Student: The site on cyanobacterial RimM features a phenylalanine on a strand, amid greasy side chains and near two acidic ones. We are fitting a nanobody to it.

Target: MTIRPSKTPRSKVASGTAPLVPPDGWMEIGSIVGAQGIKGEVKVYPNSDFPERFERAGERWLWGATDVEPRSIQLQKGYEIPGKGLFVVQLAGIETRSQAENLRGQMLLLPATDRPRLSPGEYHSQDLIGLPVFHGVTGVEVGTVADIFTAGHEILVVSVPNGDGKIAEAMIPFVKEIVPVVDLANRRIEILPPPGLLELYVTAKPLSGFKDLQDLQD

Starting nanobody, numbered sequentially: QVQLVESGGGLVQTGGSLRLSCAASGRTFSIFIMGWFRQAPGKEREFVSSINLFGGETFYANSVKGRFTISRDNAKNTVYLQMNSLKAEDTAVYYCAAGLLTRDGILRESNVDYWGQGTQVTVSS

Predicted complex (target, then binder):
Amino acid sequence: MTIRPSKTPRSKVASGTAPLVPPDGWMEIGSIVGAQGIKGEVKVYPNSDFPERFERAGERWLWGATDVEPRSIQLQKGYEIPGKGLFVVQLAGIETRSQAENLRGQMLLLPATDRPRLSPGEYHSQDLIGLPVFHGVTGVEVGTVADIFTAGHEILVVSVPNGDGKIAEAMIPFVKEIVPVVDLANRRIEILPPPGLLELYVTAKPLSGFKDLQDLQD
Amino acid sequence: QVQLVESGGGLVQTGGSLRLSCAASGRTFSIFIMGWFRQAPGKEREFVSSINLFGGETFYANSVKGRFTISRDNAKNTVYLQMNSLKAEDTAVYYCAAGLLTRDGILRESNVDYWGQGTQVTVSS
Repeated sequence: MTIRPSKTPRSKVASGTAPLVPPDGWMEIGSIVGAQGIKGEVKVYPNSDFPERFERAGERWLWGATDVEPRSIQLQKGYEIPGKGLFVVQLAGIETRSQAENLRGQMLLLPATDRPRLSPGEYHSQDLIGLPVFHGVTGVEVGTVADIFTAGHEILVVSVPNGDGKIAEAMIPFVKEIVPVVDLANRRIEILPPPGLLELYVTAKPLSGFKDLQDLQD
Repeated sequence: QVQLVESGGGLVQTGGSLRLSCAASGRTFSIFIMGWFRQAPGKEREFVSSINLFGGETFYANSVKGRFTISRDNAKNTVYLQMNSLKAEDTAVYYCAAGLLTRDGILRESNVDYWGQGTQVTVSS
């Protein structure tokens, strides 16, 4: 089971010109930084953590400083240049180096609502945050997904109410053995925590202002 | 409740090696960050090494990096510390420790939930 980040695209590294801004309803996935070779392939500096956006054939949109609206173009194939942080893509109709160079400085766009395709057992973090979490044996609601992070593995942070009006954060490893059910249609996550795990997080003794003390020490 | 039992301590000459083991009983071992602390006579207990859930990230005190290796076997509920190139300053009581995962994955003495009883390691010249 894996979780894709809900977002925060990589910072754009423009060619030093004034930054283009994508029009409303569109998002930048990368910028064209020049030609690759003599057959019209282009180099793309990515602004997306999803490599399939530069590799999988399909529709993309070009956006340049003089455009009134994004221009549809078909991505035919692409690959990453290892160690350079760039992709090379082949765009339909772009068949010469001159044609590819004319695209320098333009953005590649997708609709802002685009979501990467998910494999079975793969989830977007934004779809999991806020879901109620239930104990898979008792059916009792134990809390809500508040956050997701990685510590060698994906971890759900589950806010667990503590009867005293306090909230504890339980760190739940996102693996099938512990999280057997993720039901987005019914907005339900079921967990099978090892016995006593939730209670340990609820009874863990925080120092008063522990976060604040650590901040003060830095 | 979790109980931690260390073994493998003893007397060894400088430059030698020892392998410590810590067997956990009780609750599921795999949900804890496991680690080792040590206390030399007259000194405060200090961090030695830790290993996150699923055998992911490992951490080492600067004084032991390159000489000590931590590992865990979740099927046997056991954590190991392989200690090589031992020095006199490694002489201490070594304690197994278990703590719940935190956001930074770091095992600190203040967030250890369970301690072992300790095993003596003595390094003689």

Tutor: That is the target's Phe149. Every structure and binding verdict here is computed, not measured. Initially, the binder's Leu101 in CDR3 rests against the target's Phe149, Ile155 and Met171, while its Arg103 pairs with Asp147 and Glu169.

Student: Would binding suffer with L101Y?

Tutor: Yes, severely, the prediction says. No reliable pose emerges, so I can only infer that tyrosine is too bulky or polar for leucine's niche.

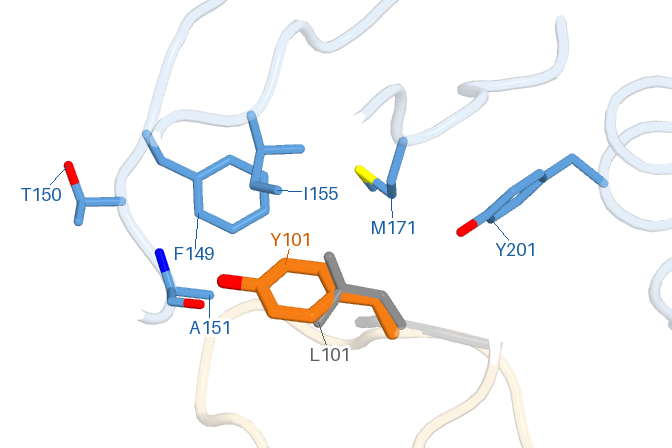
L101Y overlaid on the earlier pose near Phe149, Ile155 and Met171, with the old side chain gray, the new orange and target residues blue. Dashes in these pictures mark polar contacts in a single prediction; the description keeps to bonds found in a majority of the models.

Student: Does L101F/R108Y/Y114N gain or lose affinity?

Tutor: It loses predicted affinity, again without a trustworthy pose. The binder's Arg108 and Tyr114 made little contact, so a ring at 101 is suspect, though not isolated.

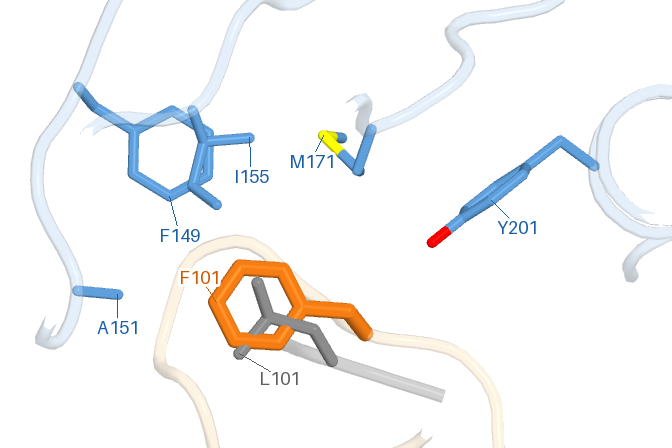
L101F beside the target's Phe149, Ile155 and Met171.

Student: Is R27Q/I31F/D113H less sticky?

Tutor: No, it is modelled as stickier and becomes the running best. The pose shifts: in CDR1, Phe31 keeps the target's Pro194 and trades Leu197 for Ile178, while Gln27, like the arginine, only grazes Pro195. His113 in CDR3 reaches the target's Leu200, where aspartate made no lasting contact. Added nonpolar contact may explain the joint gain.

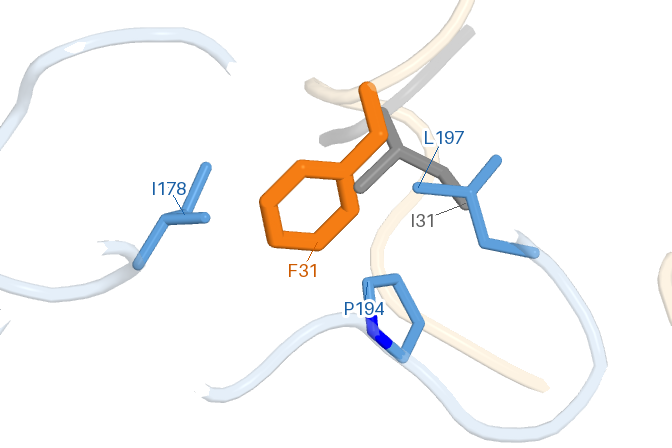
I31F with the target's Ile178, Pro194 and Leu197.

Student: Would L101I disrupt binding?

Tutor: No, predicted binding looks undisturbed, and the running best stands. Isoleucine keeps the target's Met171 and exchanges Ile155 for Phe149, but its backbone hydrogen bond to Tyr201 goes, as does the binder's His113 contact. Either aliphatic shape seems acceptable.

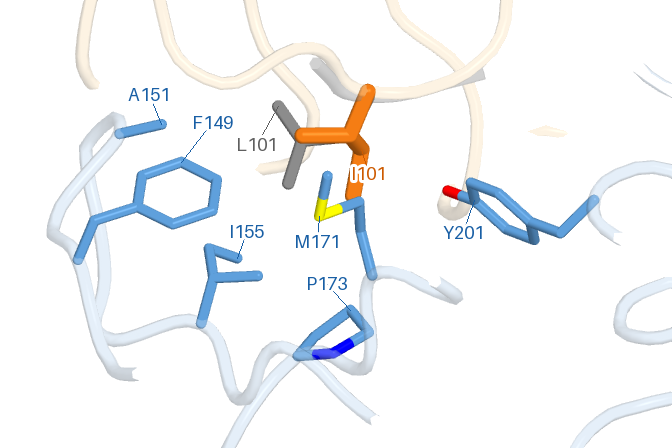
L101I among the target's Phe149, Ile155 and Met171.

Student: Is L100Q/L101I enhancing, neutral or detrimental?

Tutor: Enhancing, by prediction, so both swaps carry forward. Gln100 preserves leucine's packing on the target's helical Leu200 and Tyr201, and its amide adds a hydrogen bond to Leu200's backbone. In the shifted pose, Ile101 touches Phe149, Ile155 and Met171 and bonds to Tyr201 through its backbone. Since L101I alone was neutral, glutamine or the pairing probably matters.

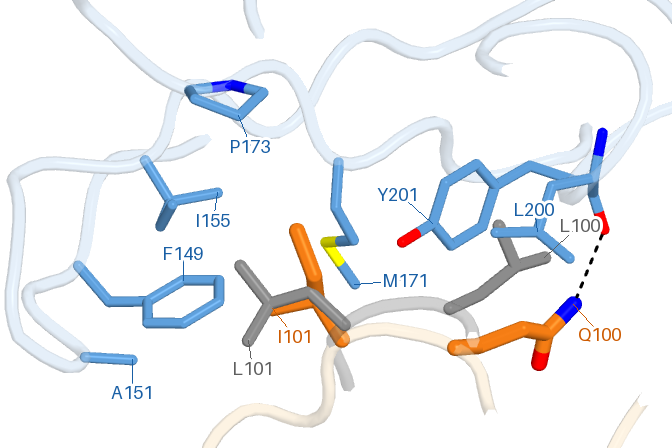
L100Q/L101I near the target's Phe149, Met171, Leu200 and Tyr201.

Student: Characterise the outcome of I33N/N52S/H113L.

Tutor: Greatly impaired binding is predicted. Leu113 adds the target's Leu197 to Leu200, position 33 stays uninvolved, and Ser52 in CDR2 only brushes the target. The binder shifts, its Phe31 trading Gly196 and Leu200 for Ile178. These contacts don't explain so large a drop.

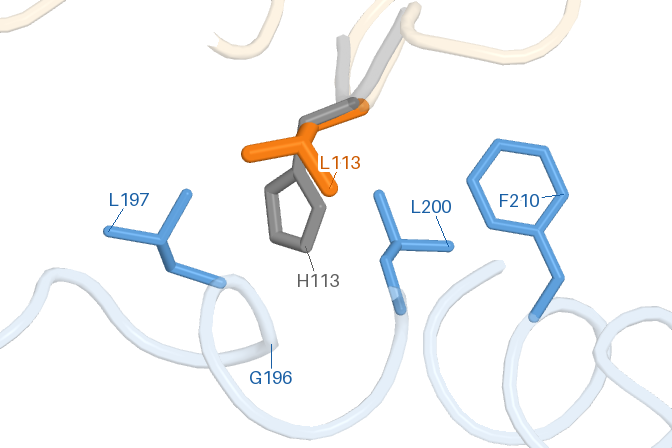
H113L near the target's Leu197 and Leu200, with the old binder overlaid on the new pose.

Student: If F31M/N52F were made, would binding suffer?

Tutor: Yes, it is expected to. Phe52 settles against the target's Ala151 and Ile155, where asparagine hardly touched, but Met31 and the binder's Gln100 both lose packing on Leu200. Those losses may outweigh the gain.

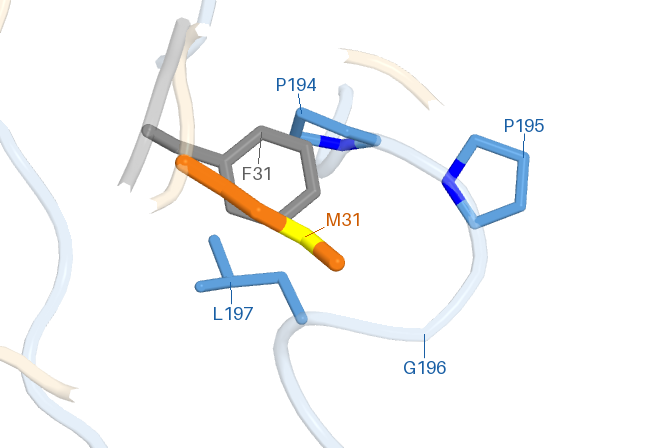
F31M near the target's Pro194, Gly196 and Leu197, with the old binder overlaid on the new pose.

Student: Does affinity rise or fall with F31L/N52Q/L53G?

Tutor: Predicted affinity falls sharply. Gln52 meets the target's Ala151, but Leu31 gives up Gly196 and Leu200, and glycine, lacking a side chain, forfeits Leu53's contact with Pro173. The binder moves, also losing Gln100's packing on Leu200 and Ile101's hydrogen bond. The blame can't be divided.

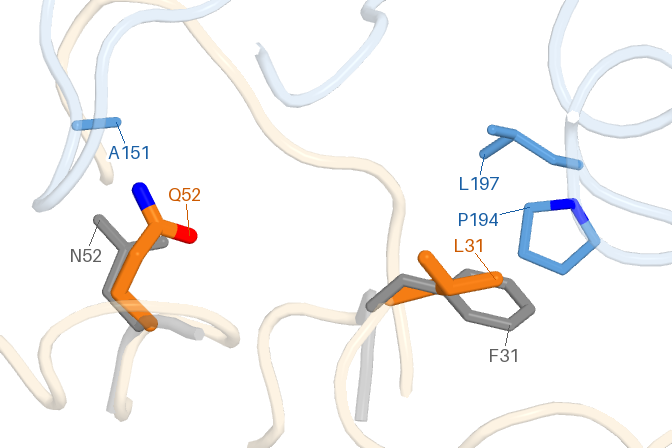
F31L/N52Q near the target's Ala151, Pro194 and Leu197, with the old binder overlaid on the new pose.

Student: Does F32L make the binder less sticky?

Tutor: No, stickier in the model, making it the running best. Phe32 leaned on the target's Leu200, which leucine scarcely reaches. The smaller side chain may let CDR1 reseat: the binder's Thr28 gains Gly196 and Leu197, and Phe31 leaves Gly196 and Leu200 while taking over Pro173 from Leu53.

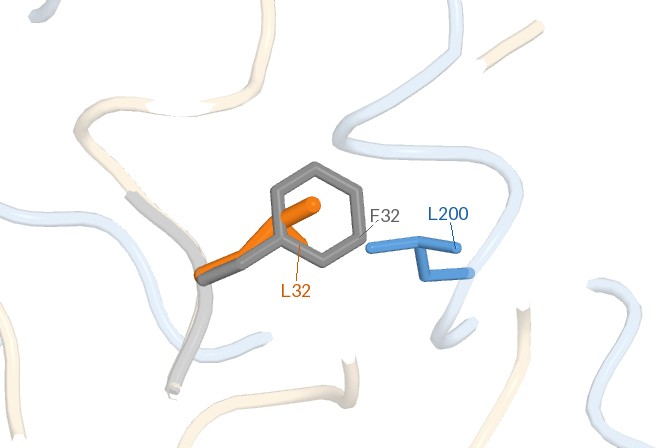
F32L beside the target's Leu200, with the old binder overlaid on the new pose.

Student: Would S30I/F31I/N52S disrupt binding?

Tutor: Yes, disruption is predicted. Ile30 reaches the target's Ile178, unlike serine, but Ile31 lets go of both Ile178 and Pro173, and Ser52 remains marginal. The binder's Thr28 and Tyr114 lose contacts too, so the new packing apparently can't compensate.

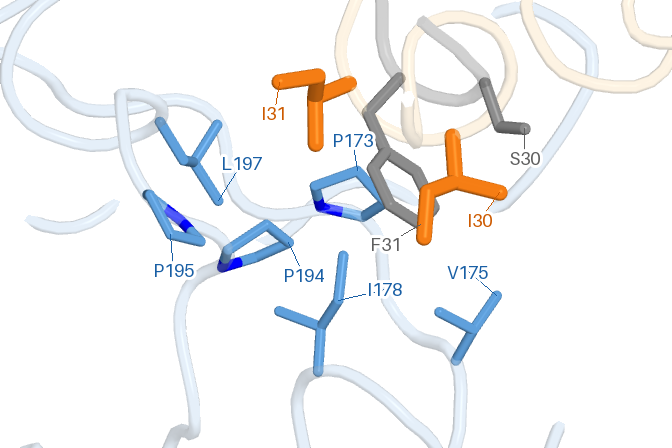
S30I/F31I near the target's Pro173, Ile178 and Pro194.

Student: How would you classify F31I/N52S?

Tutor: Detrimental to predicted affinity. Where phenylalanine spanned the target's Pro173, Ile178, Pro194 and Leu197, isoleucine keeps only Leu197. As the pose shifts, the binder's Leu32, Leu53 and Glu57 find contacts, seemingly not enough.

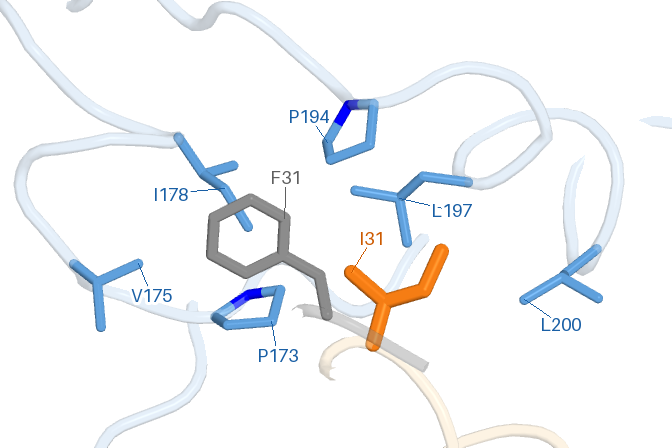
F31I with the target's Pro173, Ile178, Pro194 and Leu197.

Student: What is the outcome of F31I/R103K?

Tutor: Computed binding is heavily impaired. Ile31 again holds only the target's Leu197. Lys103 retains Phe149 and the salt bridge to Asp147, but loses the one to Glu169. Arginine's broad, forked tip probably spans both acids better than lysine's single amine.

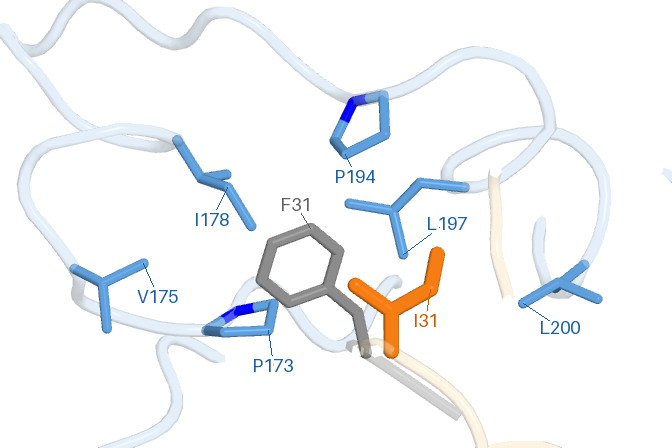
F31I near the target's Pro194, Leu197 and Leu200.

Student: Would binding suffer under F54N/R103G/I106F?

Tutor: Yes, badly in the prediction, with no dependable pose. The swaps remove the CDR2 ring that lay against the target's His153 and Val175, plus the arginine's salt bridges; Ile106 had no stable contact. Either removal could be responsible.

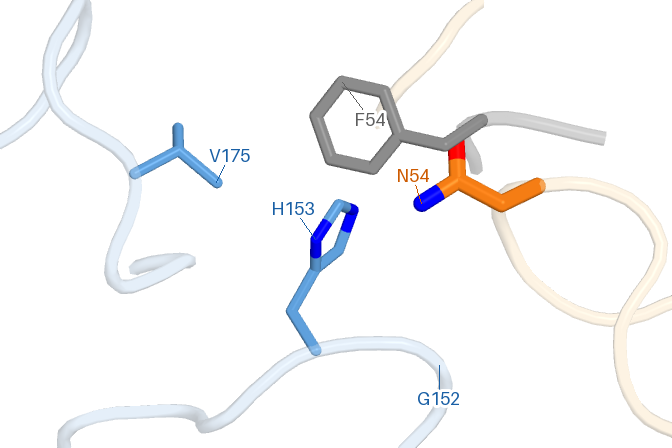
F54N beside the target's Gly152, His153 and Val175.

Student: Does F31I alone gain or lose affinity?

Tutor: It loses predicted affinity. Isoleucine retains just the target's Leu197, and the shifted binder loses Thr28's contact with Leu197 and Tyr114's with Leu200, though Leu32 gains Leu200. This isolates the value of Phe31, and suggests that lysine deepened the fall in F31I/R103K.

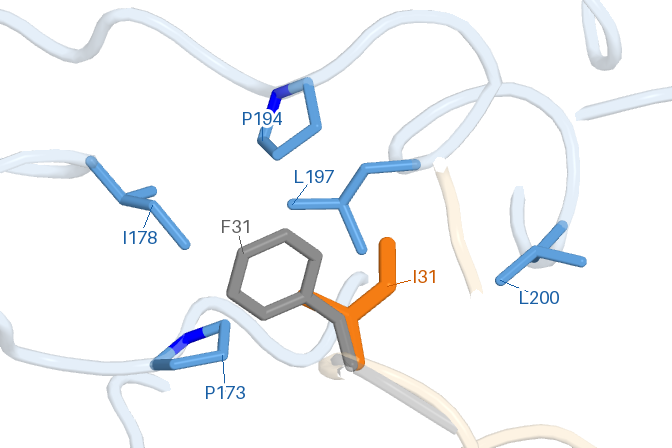
F31I near the target's Pro173, Ile178 and Leu197, with the old binder overlaid on the new pose.

Student: Is S30I/F31I less sticky?

Tutor: Yes, less sticky as modelled. Ile30, like serine, finds no consistent partner here, and Ile31 again touches only the target's Leu197. Nothing appears to replace the ring's reach.

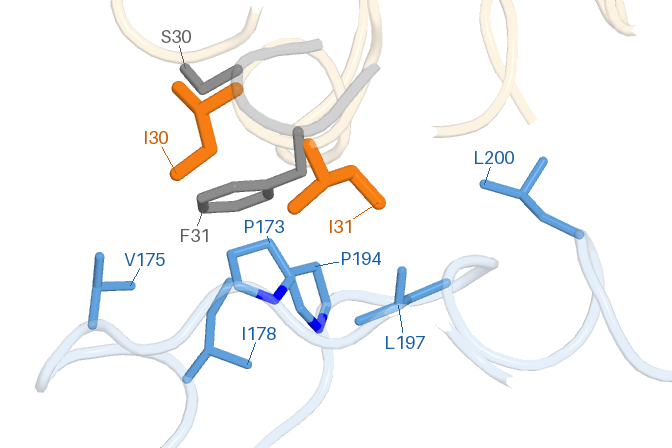
S30I/F31I near the target's Ile178, Pro194 and Leu197.

Student: Which design is best overall?

Tutor: The one carrying R27Q/I31F/F32L/L100Q/L101I/D113H. It is predicted to bind far better than the start, with moderate confidence in its interface.

Its sequence: QVQLVESGGGLVQTGGSLRLSCAASGQTFSFLIMGWFRQAPGKEREFVSSINLFGGETFYANSVKGRFTISRDNAKNTVYLQMNSLKAEDTAVYYCAAGQITRDGILRESNVHYWGQGTQVTVSS

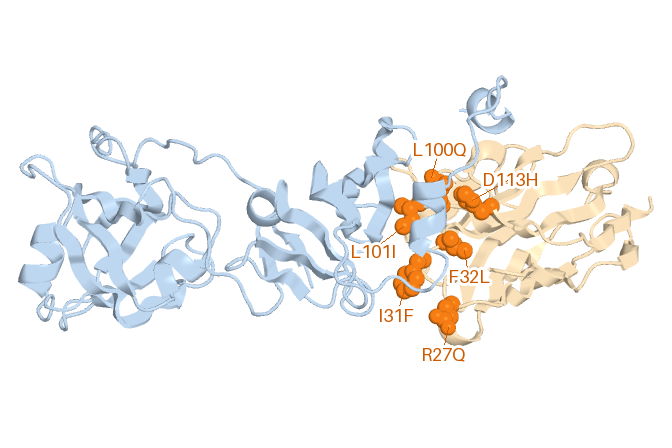
The final complex, target pale blue and binder pale orange, with side chains that differ from the start as orange spheres.

Student: What does this target want?

Tutor: The predictions favor broad nonpolar packing with a charged anchor. The binder's Phe31 covers the target's Pro173, Ile178, Pro194 and Leu197, with Thr28 alongside and leucine preferred to phenylalanine at 32. An aliphatic side chain at 101 fits among Phe149, Ile155 and Met171, and Arg103 bridges Asp147 and Glu169. The binder's Gln100 rests on Tyr201, though its earlier hydrogen bond is absent from the final model. Its His113 and Tyr114 meet Leu200, and Phe54 meets His153 and Val175, but their separate worth is untested. The predictions argue against rings at 101, giving up the ring at 31, and probably replacing Arg103, even with lysine.